The starting design was a nanobody of 115 residues, set against a largely helical patch of the tRNA(fMet)-specific endonuclease VapC from Flavobacterium. All structures were models, and each gain or loss in binding came from computation, with no experiment to confirm it.

Target sequence: MNGNSIVLDTNIILYLLNGDEQLSAILSGMELFVSVISEIELLGYNGIGEDDKLKIKFFLSECSIISLDNEVKELSIKIKQKFKVKTPDAIIASTAIFFNLPLITADKGFEKISDLDLMIYQV

Starting design: QVQLQESGGGLVQAGGSLRLSCAVSGILVSKHYMYWYRQAPGKQRELVAIINPRGSTPYADSAKGRFTISRDNTKNTVYLQMDNLKPEDTAVYYCNAIKNGVEYWGQGTQVTVSS

The predicted pose of the binder on its target:
Amino acid sequence: MNGNSIVLDTNIILYLLNGDEQLSAILSGMELFVSVISEIELLGYNGIGEDDKLKIKFFLSECSIISLDNEVKELSIKIKQKFKVKTPDAIIASTAIFFNLPLITADKGFEKISDLDLMIYQV
Amino acid sequence: QVQLQESGGGLVQAGGSLRLSCAVSGILVSKHYMYWYRQAPGKQRELVAIINPRGSTPYADSAKGRFTISRDNTKNTVYLQMDNLKPEDTAVYYCNAIKNGVEYWGQGTQVTVSS
Repeated sequence: MNGNSIVLDTNIILYLLNGDEQLSAILSGMELFVSVISEIELLGYNGIGEDDKLKIKFFLSECSIISLDNEVKELSIKIKQKFKVKTPDAIIASTAIFFNLPLITADKGFEKISDLDLMIYQV
Repeated sequence: QVQLQESGGGLVQAGGSLRLSCAVSGILVSKHYMYWYRQAPGKQRELVAIINPRGSTPYADSAKGRFTISRDNTKNTVYLQMDNLKPEDTAVYYCNAIKNGVEYWGQGTQVTVSS
């Protein structure tokens, strides 16, 4: 039933914006979810140009952006305590877990998070 | 292998209209993000319009309400309809795509708007 929805890691968004054809085909027709942390990482990049800001904002406007609410925050704390992961990764993983959605990423570091329904994209 | 070729530029009086075309080979315009950019003399190149595979068409603020991006999938061509042109729209207009991390640009077409 929910096989048409997926959470994107920050780098997956960058690959899509760089015209990755295989990734675009995999995600075709899917409802795309993105943590607000990925939005901050993308738009907060030091030296980002105005055109890149517009491209990123447009892409994000077509996604469901998930805020860091209390429930995702509490889960992120538990994930960081249980697994040795960076704070942004804990939040992204917790977002996927809380919404019961798969996460697509190229980062194998997410594999240690046992509660996570993970799709590793090989670049 | 990816080639983009713009056409349709020219001289037009303020308030007039032009339609630019971008003939594309090596990628399908229906499956890729396609972009129009422009560069006025002495200014940085700026994004004007996007069309994505889903058909959504966002615009830069300077183009909103006056410019329309579209595509013809059978001709593998992207268009930019420019209405109510102003002298500040004078620029070289470029078509752009990215395939697997590589950017491709056309050679550009000059649009000149006289007052």

Residues are numbered sequentially along each chain, not by an antibody scheme. The binder's Y33, I50, N52, S56 and P58 gathered around target F58, with N52 and S56 also hydrogen-bonding to target E62. Binder Y35, Y37 and L47 met target K55, and L47 reached target D51 and L54 as well. Nearby, CDR3 made backbone hydrogen bonds with target N18, G19 and E21, while H32 of CDR1 also bonded to E21.

With S56R, in CDR2, predicted binding was much stronger. The serine had rested against target F58 and hydrogen-bonded to target E62. Arginine kept the contact with the ring and formed a salt bridge with the glutamate. Its long stem and charged tip suit an aromatic residue beside an acid, which probably explained the gain in this background. This variant became the working design.

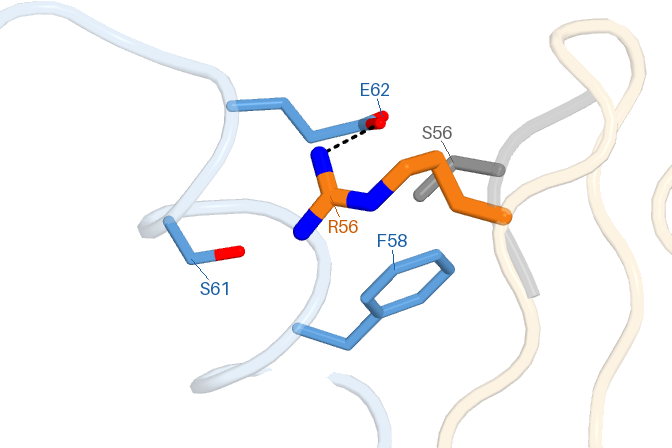
S56R is shown with the old side chain in gray, the new one in orange, and target F58, S61 and E62 in blue. Here and below, any dashes link polar atoms that lie close in one sampled model; some don't hold up in repeat predictions, and the text doesn't count them.

The variant L28I+R56S+G101S was expected to be a weaker binder and was set aside. Binder position 28 had no stable contact either way, and S101 kept the backbone bond to target N18. Serine at 56 reduced the E62 salt bridge to a hydrogen bond, the likeliest cost, though not an isolated one. Binder N100 also lost a bond to target E21, while binder Y33 and R54 gained contacts with target L17 and M30, respectively.

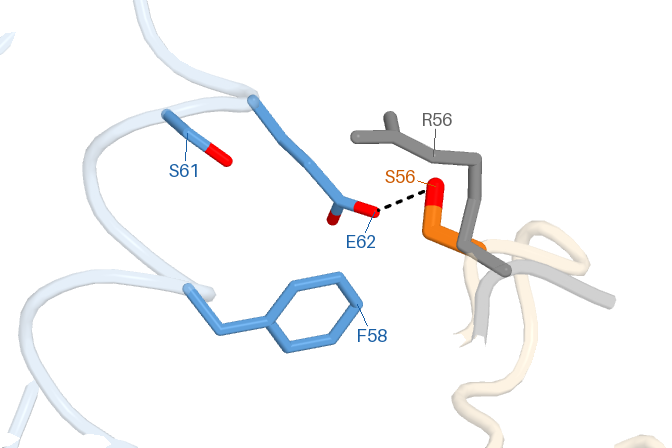
R56S is shown beside target F58, S61 and E62.

H32R left predicted binding about the same. In CDR1, arginine replaced the histidine's hydrogen bond and close contact with target E21 by a salt bridge, but binder N100 lost its bond to that glutamate. The two changes may have cancelled, and H32 was retained.

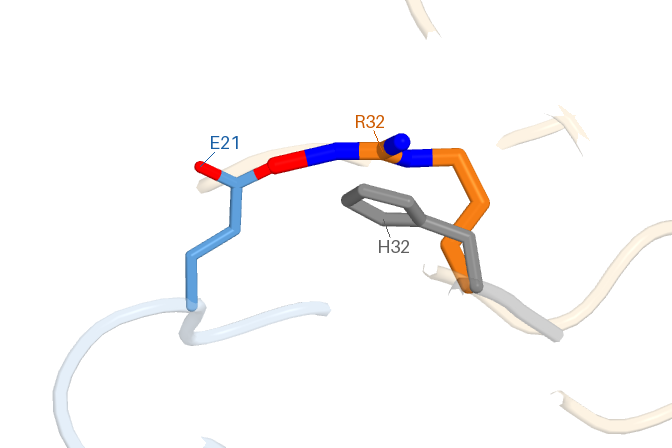
H32R is shown beside target E21.

For H32W+Y35V+G101S, predicted binding was much weaker. The variant could not be placed reliably on the target, so its contacts were unknown. Tryptophan added bulk where histidine had met target E21, and valine shortened the side chain that had lain against target K55. Either might have upset the fit, but their effects could not be separated from each other or from G101S.

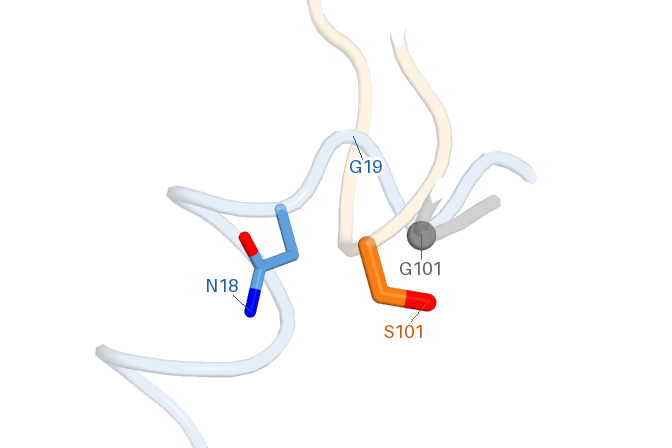
G101S, laid onto the earlier design's pose, is shown near target N18 and G19.

S30N+P58I+G101A gave stronger predicted binding, and all three substitutions entered the working design. Binder position 30 made no lasting contact before or after, and A101 preserved the backbone bond to target N18. The visible difference lay in CDR2, where proline had touched only target F58 but isoleucine spanned both L54 and F58. Fuller coverage of this hydrophobic pair was a plausible cause, although P58I was not tested alone.

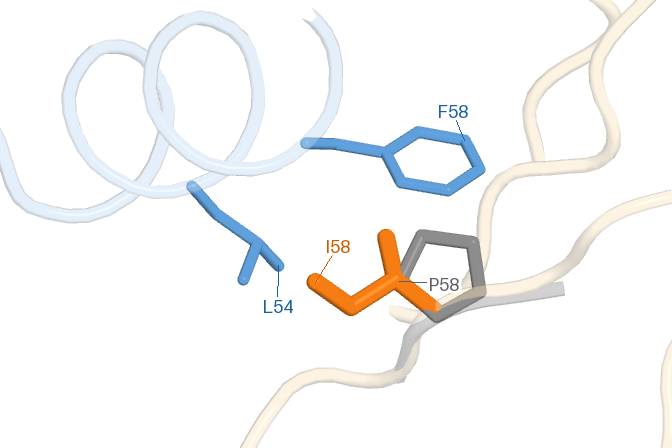
P58I is shown beside target L54 and F58.

Predicted binding was weaker with I50L+R54I+T57H, all in CDR2. Leucine at 50 still met target F58 but lost isoleucine's contact with target K55. Binder R54 had formed a salt bridge with target E62 in the working design, whereas isoleucine only grazed that residue. Position 57 stayed marginal to F58. Either lost interaction could have mattered, and the variant was dropped.

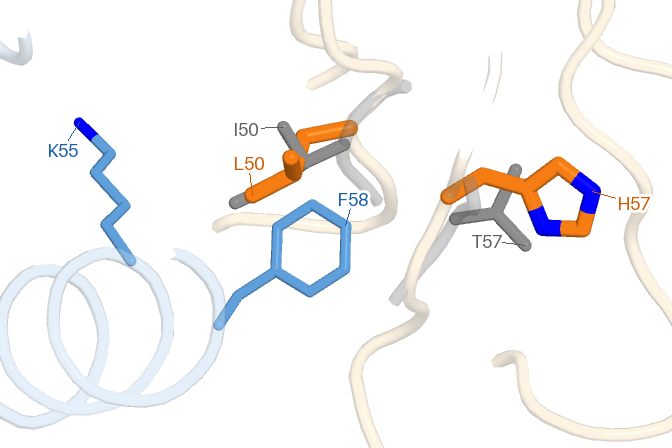
I50L and T57H are shown near target K55 and F58.

R54Q+I58P+I98V was expected to be a much weaker binder. Neutral glutamine gave up the salt bridge to target E62, and proline withdrew from target L54, although binder I50 now touched that leucine. In CDR3, valine met target N18 as isoleucine had. The loss of both a charge pair and hydrophobic coverage in CDR2 seemed the best explanation.

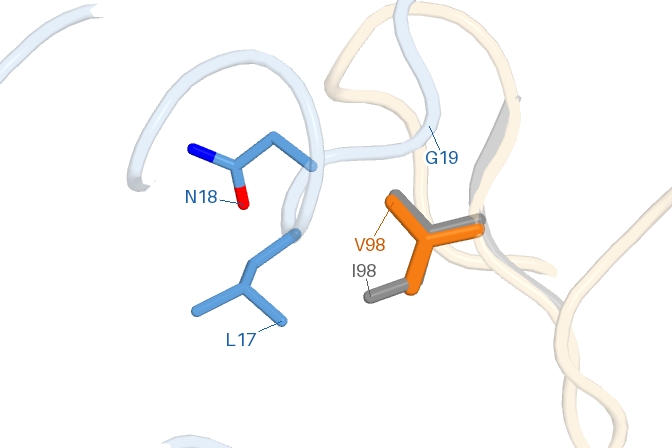
I98V is shown beside target L17, N18 and G19.

N52Y+I58V+N100R also made predicted binding much weaker, and no dependable model of the complex emerged. Binder N52 had touched target F58 and bonded to E62, while binder N100 had bonded to target G19 and E21. Both small polar residues became much larger, and valine shortened the side chain covering target L54 and F58. Crowding or lost contacts were possible causes, but no single substitution could be blamed.

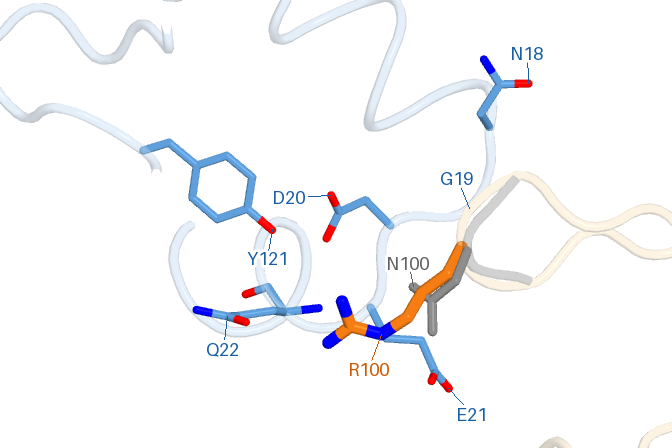
N100R, laid onto the earlier design's pose, is shown with target N18, G19, D20, E21, Q22 and Y121.

R56A made little difference to predicted binding. Alanine still touched target F58 but lost all contact with target E62, including the salt bridge. Given the earlier effect of S56R, the value of this arginine evidently depended on its surroundings. Perhaps binder R54 satisfied E62 well enough, or binder I58 now steadied the loop, but the contacts did not settle the matter. The working design kept R56.

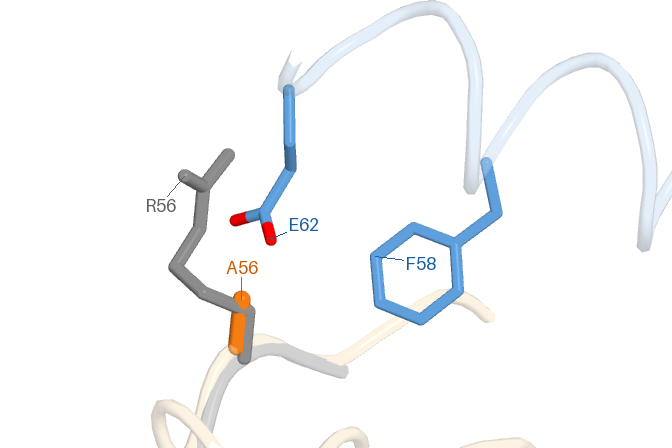
R56A is shown beside target F58 and E62.

With I50E+N52I+I58Y, predicted binding was much weaker. E50 lost the contact with target K55 and put a charge against target F58. I52 left that ring and could not reproduce asparagine's hydrogen bond to target E62. Binder Y58 gained bonds to target S61 and E62 but abandoned target L54. Binder Y33 shifted from F58 to target L17, binder R56 also left F58, and binder L47 left K55. The new hydrogen bonds apparently could not repay this broad loss of nonpolar contact.

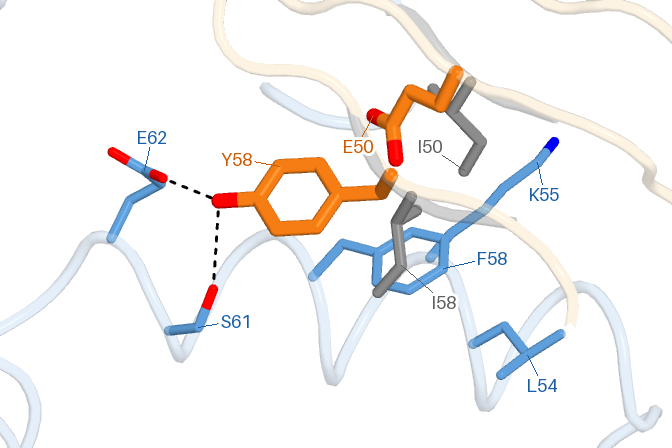
I58Y and I50E are shown with target L54, K55, F58, S61 and E62.

N100P alone was expected to give a much weaker binder, and its position on the target could not be modelled with confidence. This CDR3 asparagine had bonded backbone to backbone with target G19, and to both the backbone and side chain of target E21. Proline lacks a backbone NH and a polar side chain, and it restricts loop shape, so it probably dismantled that network.

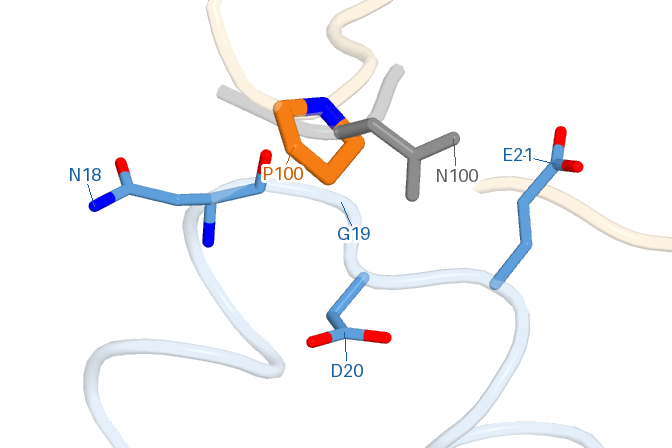
N100P is shown beside target N18, G19, D20 and E21.

After A101G, predicted binding was essentially unchanged, and A101 stayed. Both residues made the same backbone hydrogen bond to target N18, so the methyl group seemed to add little. This strengthened the case for P58I as the source of the earlier gain, without excluding S30N.

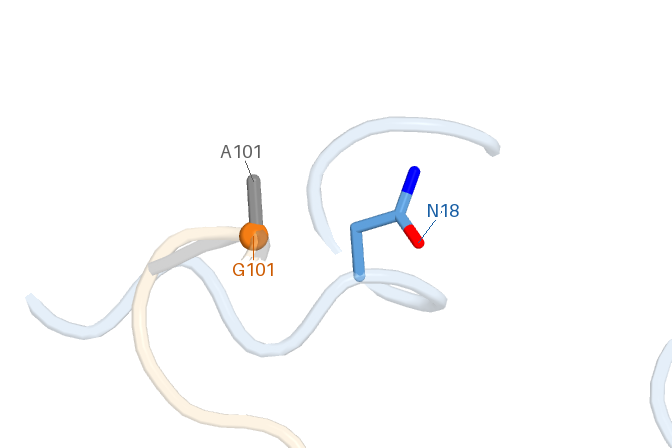
A101G is shown beside target N18.

Y33F was expected to bind about as well as the working design and was not adopted. Phenylalanine lay against target F58 just as the CDR1 tyrosine had, suggesting that the ring supplied the contact and the hydroxyl was dispensable.

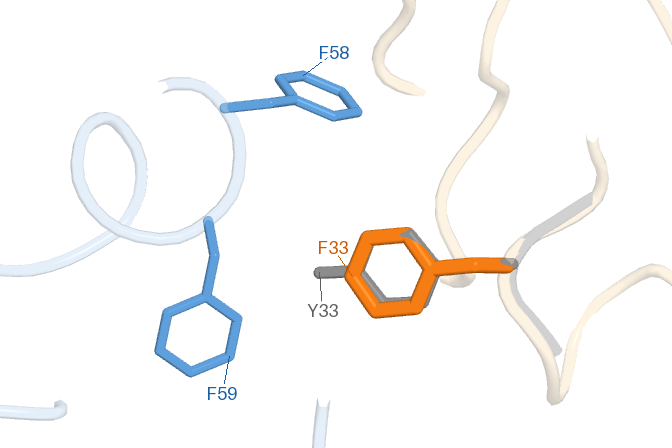
Y33F is shown beside target F58 and F59.

Y35M+I58Y+K99N led to much weaker predicted binding, with no trustworthy placement from which to read contacts. It removed the binder's ring beside target K55, enlarged the residue covering target L54 and F58, and took a positive charge from beside target E21. Earlier variants replacing Y35 or introducing Y58 had also fared poorly, but always with other substitutions present.

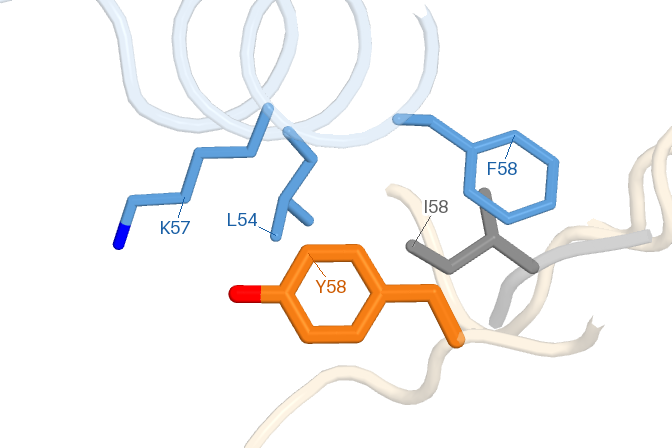
I58Y is shown near target L54, K57 and F58.

For H32Y+R56N+A101S, predicted binding stayed level, so the working design stood. Y32 maintained a hydrogen bond to target E21, although binder K99 lost touch with it. N56 still met target F58 and E62, with a hydrogen bond in place of the salt bridge, and S101 kept the backbone bond to target N18. The main interactions thus seemed to survive with different side chains.

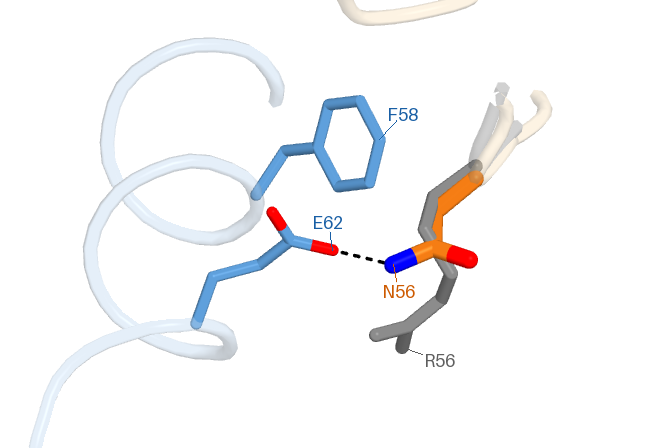
R56N is shown beside target F58 and E62.

R56S+K99R+A101S likewise brought no clear change in predicted binding and was not carried forward. S56 touched target F58 and hydrogen-bonded to E62, R99 lay against target E21 as lysine had, and S101 held the backbone bond to target N18. Again, the salt bridge from binder position 56 appeared optional in this background.

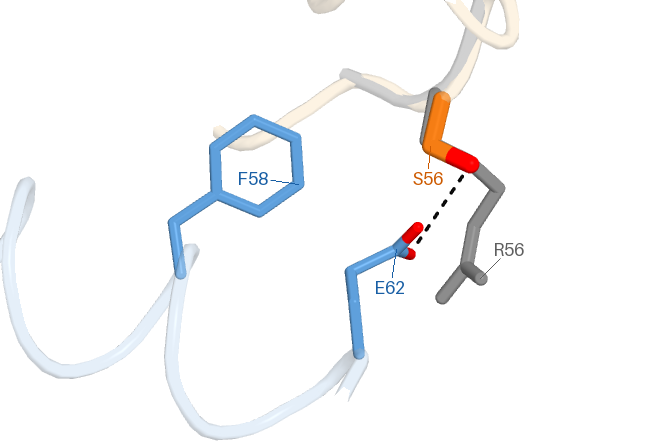
R56S is shown with target F58 and E62.

The best design overall was therefore the one carrying S30N+S56R+P58I+G101A. Its interface was modelled with confidence, and it was expected to be a much stronger binder than the starting design.

Final design: QVQLQESGGGLVQAGGSLRLSCAVSGILVNKHYMYWYRQAPGKQRELVAIINPRGRTIYADSAKGRFTISRDNTKNTVYLQMDNLKPEDTAVYYCNAIKNAVEYWGQGTQVTVSS

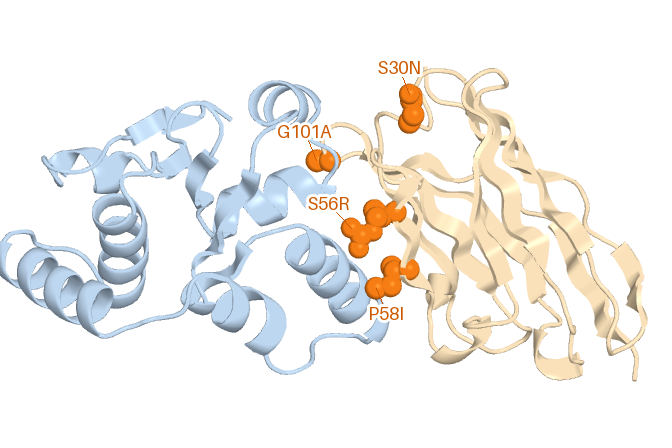
The whole final complex is shown with the target in pale blue, the binder in pale orange, and side chains that differ from the start as orange spheres.

For this target, the predictions favored close nonpolar coverage of its L54, K55 and F58. On the binder, that meant isoleucine at 50 and 58, an aromatic ring at 33, and retention of Y35, along with the untested Y37 and L47. Target E62 was best served by a hydrogen bond from binder N52 and a nearby positive charge. Both variants lacking binder R54 had weaker predicted binding, though each carried other substitutions, whereas R56 helped greatly at first and later proved replaceable.

At target N18, G19 and E21, the predictions favored an intact CDR3 backbone with asparagine at binder position 100. They tolerated histidine, arginine or tyrosine at 32, lysine or arginine at 99, and a small residue at 101. The clearest thing to avoid was proline at 100. Evidence from combined substitutions also argued against an acid at 50, large or nonpolar replacements at 52, loss of the ring at 35, and residues at 58 that left target L54 uncovered.